# A nanobody meets acyl carrier protein

The surface we are looking at belongs to acyl carrier protein. It is mostly helical, with a little loop alongside, and it mixes exposed hydrophobic side chains with many glutamates and a few lysines.

Here is the target: MSDQIFQRVKQIIVKQLGVDEDKVTLEARFIDDLGADSLDTVEVVMAFEEEFGCEISDDASQKIMSVQDAVSFLSENATK

And here is our starting nanobody: EVQLVESGGGQVETGGSLRLSCQASGSTFSSYSMAWFRQRPGKEREFVATIRRRSGRPTYGSSVKGRFTISRDNAKSTVYLQMNSLKPEDTAVYYCYAFTFPDKSWGQGTQVTVSS

This is the structural model for those sequences.
Amino acid sequence: MSDQIFQRVKQIIVKQLGVDEDKVTLEARFIDDLGADSLDTVEVVMAFEEEFGCEISDDASQKIMSVQDAVSFLSENATK
Amino acid sequence: EVQLVESGGGQVETGGSLRLSCQASGSTFSSYSMAWFRQRPGKEREFVATIRRRSGRPTYGSSVKGRFTISRDNAKSTVYLQMNSLKPEDTAVYYCYAFTFPDKSWGQGTQVTVSS
Repeated sequence: MSDQIFQRVKQIIVKQLGVDEDKVTLEARFIDDLGADSLDTVEVVMAFEEEFGCEISDDASQKIMSVQDAVSFLSENATK
Repeated sequence: EVQLVESGGGQVETGGSLRLSCQASGSTFSSYSMAWFRQRPGKEREFVATIRRRSGRPTYGSSVKGRFTISRDNAKSTVYLQMNSLKPEDTAVYYCYAFTFPDKSWGQGTQVTVSS
């Protein structure tokens, strides 16, 4: 269902974090599994906002810890 | 691309205040979300505050929430960081950061030193 969203999210993650595509699974966690630091997490969230034409609030960004969390949020809030 | 120049750093006593400015040059300042990061001695660069390009909504790191205020003036292509109730652990180089995926730009940094 959210496969198109997932693929767009994956490409942003690969570009921003420099990780292999095969490591970007829905279960992967940004910090623990994909090696994101505090700068990376800010940049990734802002990249999602640009790609999907939405704004990710403080509350939402604190709950986005895995790829699945990001895909779920963006599936409900994306405007493009 | 966008070029960023910070100012307003300096020495201040514990409990004091400073206001940092970051002047952007180049086109399209309003197209960027703006942020401040800092690097304390011997530490990794850490997030301080952001202000979103669309809504102007600020976000703060937990260590500065309630003490620091980020704002922007699109007419002057400037972002500000008002720092109140400063503590010695706020001593760091503060960097201005501009982001509009995939473009990003850093300022050269301004030193803030908080003495006890």

We number each chain sequentially, without an antibody numbering scheme. Every structure and every verdict on binding comes from computation, not measurement. Each step makes substitutions in the best design so far, which we call the parent.

## Step 1: R52G, R57L, F99I

When these substitutions are introduced, the predicted complex is weaker, so we keep the starting design. CDR2 gives up two positive charges and CDR3 an aromatic ring. Neither design is placed reliably on the target, so contacts cannot tell us why.

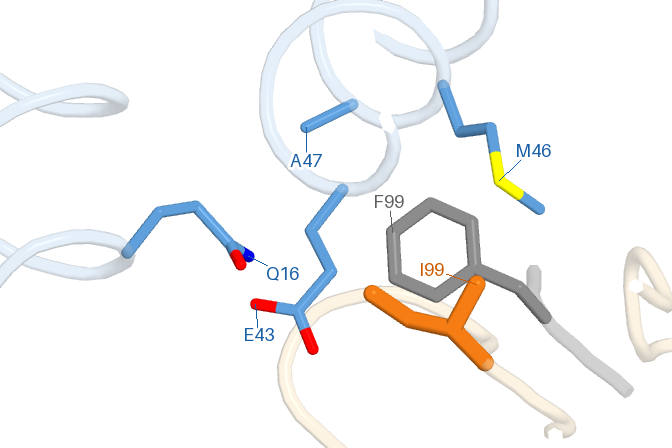
F99I, with the old side chain gray, the new one orange, and target Q16, E43, M46 and A47 blue. Dashes in these pictures mark polar contacts in a single prediction; the text follows the consensus of the predictions, so the two can differ.

## Step 2: F99Y, F101S, P102M

Introducing this trio into CDR3 greatly raises predicted affinity, and we have a new parent. A definite binding mode now emerges. Y99 rests against target M46 and E50, S101 fits against target E50 and E51 and hydrogen-bonds to the latter, and M102 lies on target Q11, I12 and K15.

A small hydroxyl probably suits those glutamates better than a phenyl ring, while flexible methionine can cover a nonpolar patch. Still, the three arrive together, so none gets individual credit.

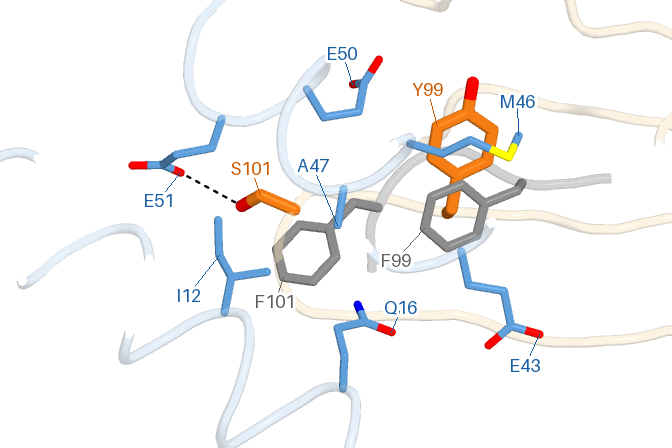
F101S and F99Y, with target M46, E50 and E51.

## Step 3: R52L, S101I, M102D

With these in place, the model suggests far poorer binding and finds no dependable orientation. In the parent, R52 forms salt bridges with target E49 and E55, which leucine cannot do. I101 lacks the hydroxyl for target E51, and D102 brings charge to a position that covered target I12. Any of these could hurt.

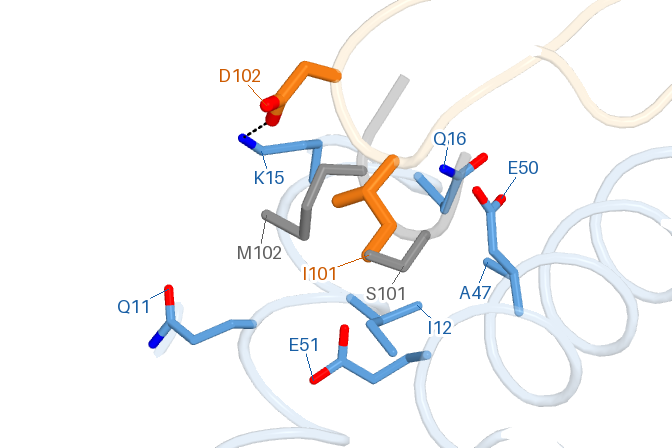
S101I and M102D, with target I12, K15, E50 and E51.

## Step 4: R57M, Y99W, D103A

When we make these changes, the modelled complex is much weaker, and its geometry becomes uncertain. Methionine cannot keep R57's salt bridge to target E55, and tryptophan may be too large for Y99's place on target M46 and E50. D103 only grazed target K15 and Q16. The parent stays.

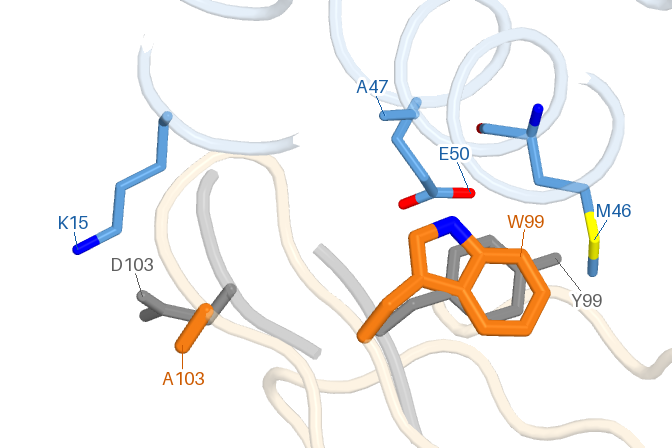
Y99W and D103A overlaid on the parent's pose, with target K15, M46, A47 and E50.

## Step 5: T50F, R57S, Y99H

Introducing this set sharply lowers computed affinity. Locally, things look reasonable: F50 leans on target M46, which threonine only brushed, and S57 trades the salt bridge with target E55 for a hydrogen bond. H99 keeps target M46 but loses E50.

The whole nanobody shifts, however. It picks up some new contacts, but binder S33 and E44 lose hydrogen bonds to target E50 and S38, and binder F37 leaves target M46. The losses seem to outweigh the gains.

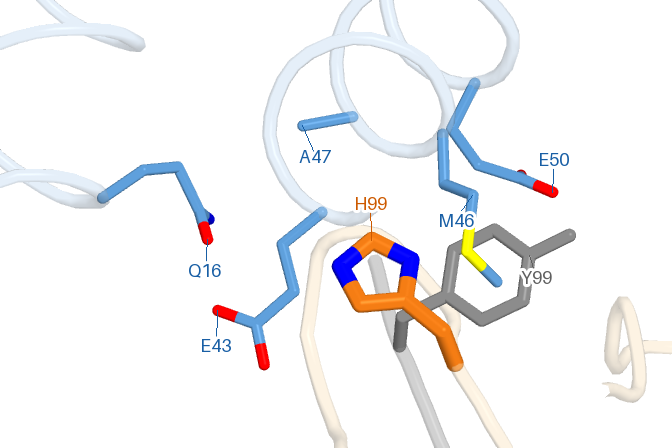
Y99H, with target E43, M46, A47 and E50.

## Step 6: R52K, R54E

With this CDR2 pair in place, the nanobody is expected to bind far better, and we carry both forward. R54 sat near target K80, positive against positive, and E54 turns that into a salt bridge. K52 keeps the bridge to target E49, though it lets go of E55. Charge reversal is the tempting explanation, but we never see it alone.

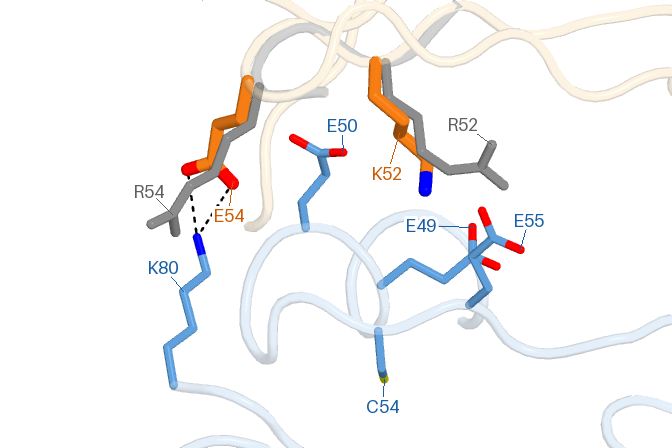
R52K and R54E, with target E49, E55 and K80.

## Step 7: R53G, R57E, S101H

When these go in, the predicted complex is far weaker, with no settled arrangement. G53 gives up a salt bridge to target E50. E57 puts an acid where arginine paired with target E55, and histidine may crowd serine's spot beside target E50 and E51. We return to the parent.

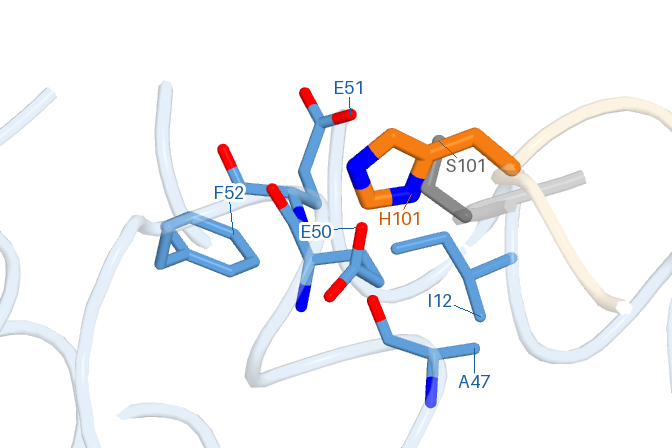
S101H overlaid on the parent's pose, with target A47, E50, E51 and F52.

## Step 8: R53S, R57I, P58I

Introducing these three raises predicted affinity, making this our parent. Notice that salt bridges disappear: S53 merely brushes target E50, and I57 touches target E55 without pairing charges. I58, like the proline before it, makes no lasting contact.

What might compensate? Binder R53 also sat close to target K80, so that repulsion is gone, and binder K52 gains a bridge to target E55.

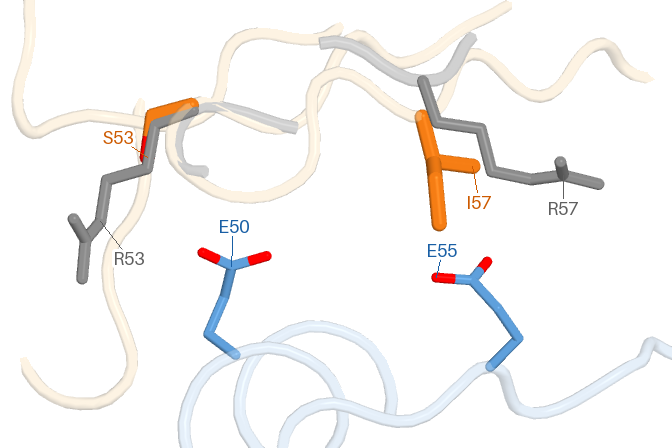
R53S and R57I, with target E50 and E55.

## Step 9: S33Y, S101I

With both serines replaced, predicted binding is much worse, and the nanobody cannot be placed with confidence. S33, in CDR1, hydrogen-bonded to target E50, as S101 did to target E51. Bulkier side chains plausibly prevent that close approach.

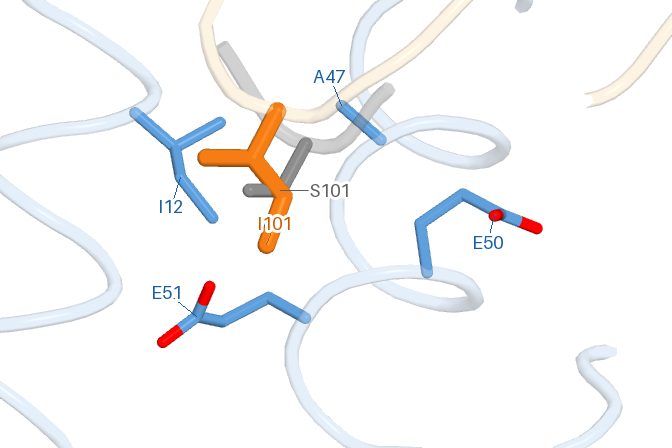
S101I overlaid on the parent's pose, with target I12, A47, E50 and E51.

## Step 10: I57R, S101I, M102D

When these are introduced, the computed complex is far weaker and has no clear geometry. Arginine could in principle pair with target E55 again. But as in step 3, we remove both the hydroxyl for target E51 and the methionine covering target I12 and K15, which probably costs more.

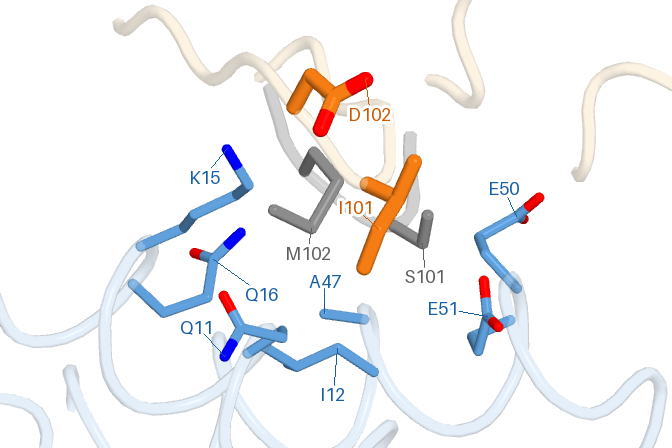
S101I and M102D, with target Q11, I12, K15 and E51.

## Step 11: S101M, M102I

Introducing this pair lowers expected affinity steeply, leaving no trustworthy binding mode. This time binder position 102 stays hydrophobic, and that is not enough. M101 cannot donate serine's hydrogen bond to target E51, and branched isoleucine may fit target I12 and K15 less well than methionine.

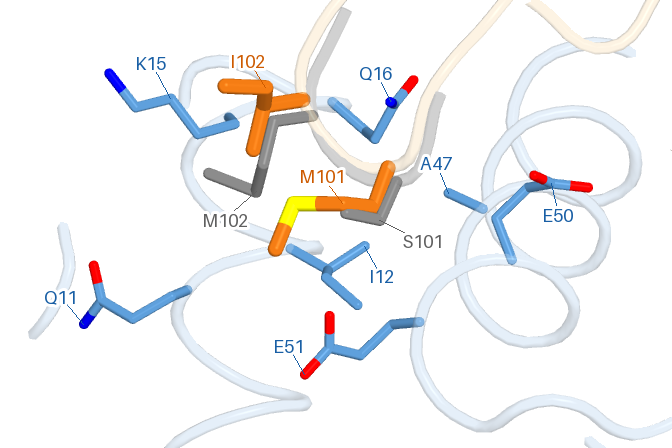
S101M and M102I, with target I12, K15, E50 and E51.

## Step 12: K52Y, S101K

With these in place, the model points to far worse binding and an unresolved orientation. Tyrosine forfeits K52's salt bridges to target E49 and E55. You might expect K101 to suit target E50 and E51, but there may be too little room.

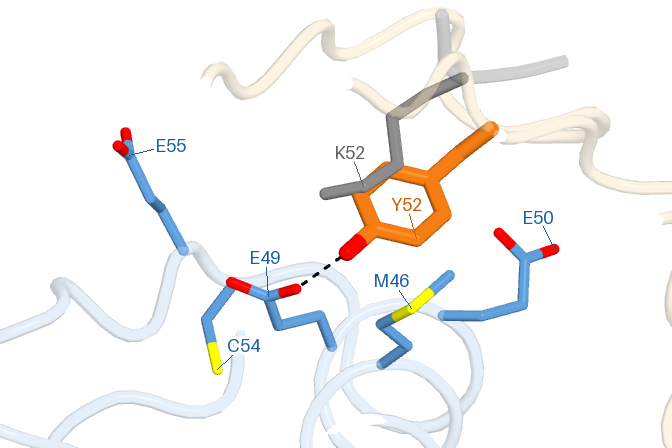
K52Y, with target M46, E49, E50 and E55.

## Step 13: T100Q, S101R

When we introduce these two, the predicted complex is much weaker. Here we can still inspect the contacts. Q100, like threonine, hardly engages the target. R101 only skims target A47, E50 and E51, without serine's hydrogen bond. Farther away, binder F47 leaves target M46 and binder K52 loses its bridge to target E55, as though the added bulk pries the surfaces apart.

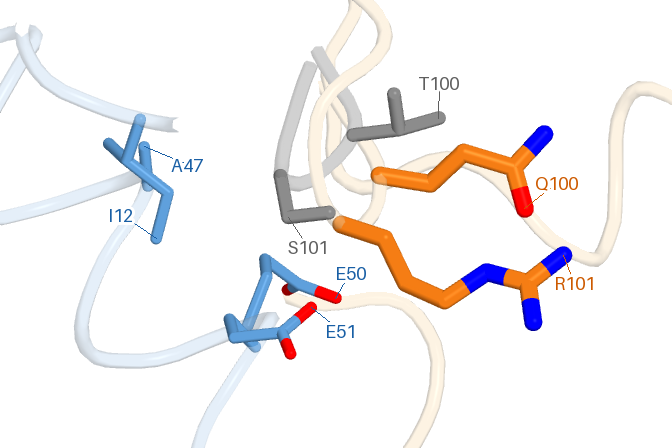
S101R and T100Q, with target I12, A47, E50 and E51.

## Step 14: Y97W, Y99T

Introducing these into CDR3 greatly reduces modelled affinity, and no convincing placement remains. The tyrosines shared target M46, with Y97 also against target E43 and Y99 against target E50. Enlarging one and shrinking the other likely spoils that fit.

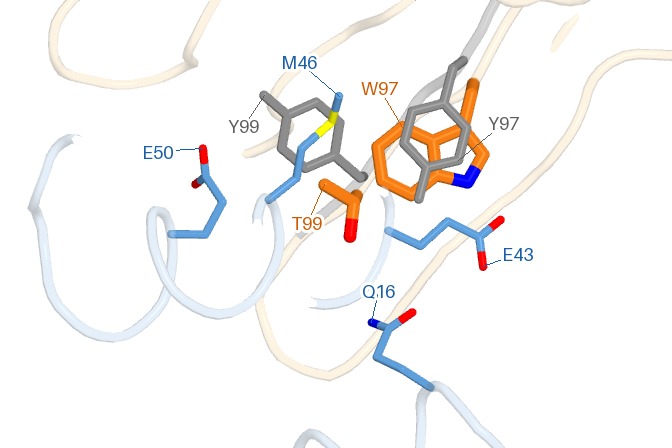
Y97W and Y99T, with target E43, M46 and E50.

## Step 15: K52H, I57K, D103E

With this set in place, the nanobody is predicted to bind worse. H52 hydrogen-bonds to target E50 instead of bridging E49 and E55, while K57 gains its own bridge to target E55. E103 remains peripheral, and binder K104 loses its hydrogen bond to target Q16. The new charge pair apparently does not repay those losses.

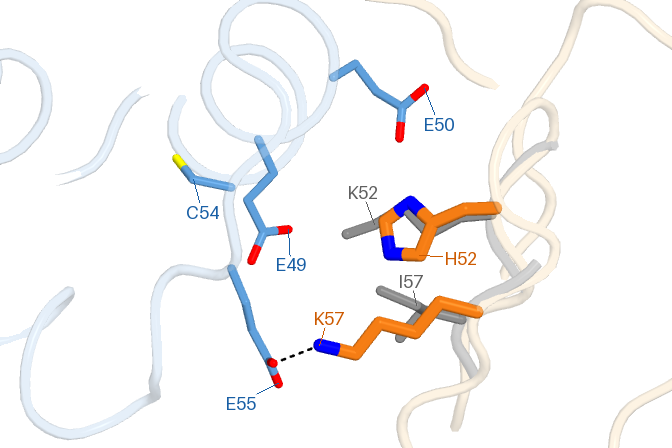
K52H and I57K, with target E49, E50 and E55.

## Step 16: Y97L, D103G, K104R

When these are introduced, the computed complex is far weaker and poorly defined, so the parent stands. Leucine removes the ring lying on target E43 and M46. Arginine keeps K104's charge but may not reproduce its hydrogen bond to target Q16 and salt bridge to target E43. Glycine may also loosen the loop.

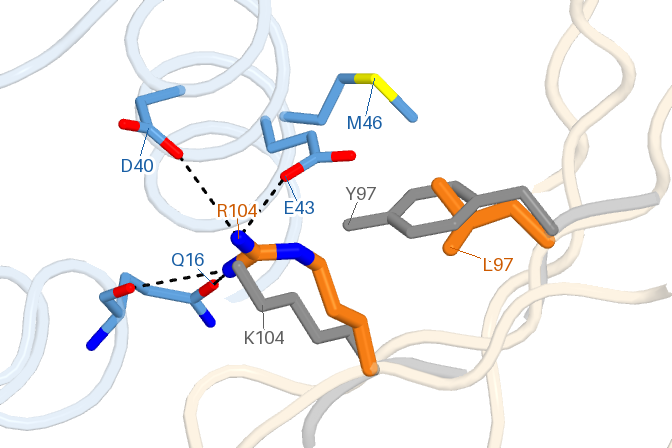
K104R and Y97L, with target Q16, D40, E43 and M46.

## What this target wants

Our best design combines steps 2, 6 and 8, and is predicted to bind far better than the start.

Here is its sequence: EVQLVESGGGQVETGGSLRLSCQASGSTFSSYSMAWFRQRPGKEREFVATIKSESGIITYGSSVKGRFTISRDNAKSTVYLQMNSLKPEDTAVYYCYAYTSMDKSWGQGTQVTVSS

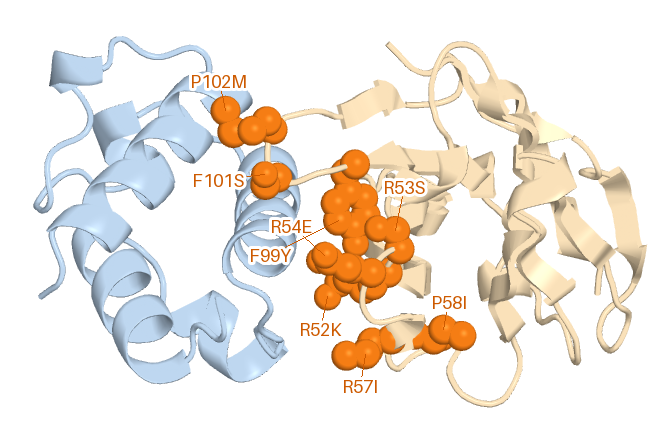
The whole final complex, with the target pale blue, the binder pale orange and side chains that differ from the start as orange spheres.

The predictions favor aromatic cover for target L39, V42, E43 and M46, shared among binder Y97, Y99 and framework F37, F47 and W106. They favor small hydroxyls at binder 33 and 101 for target E50 and E51, and a flexible hydrophobe at binder 102 for target I12 and K15.

Around that core, they favor charges matched locally: binder K52 with target E49 and E55, binder K104 with target E43, and binder E54 with target K80. Even on this acidic target, binder 53 and 57 can be neutral.

They argue against bulk at binder 101, an acid at 102, replacing either CDR3 tyrosine, losing the positive charge at 52, and placing positive charge near target K80. Because the substitutions always come in groups, each of these preferences remains an inference.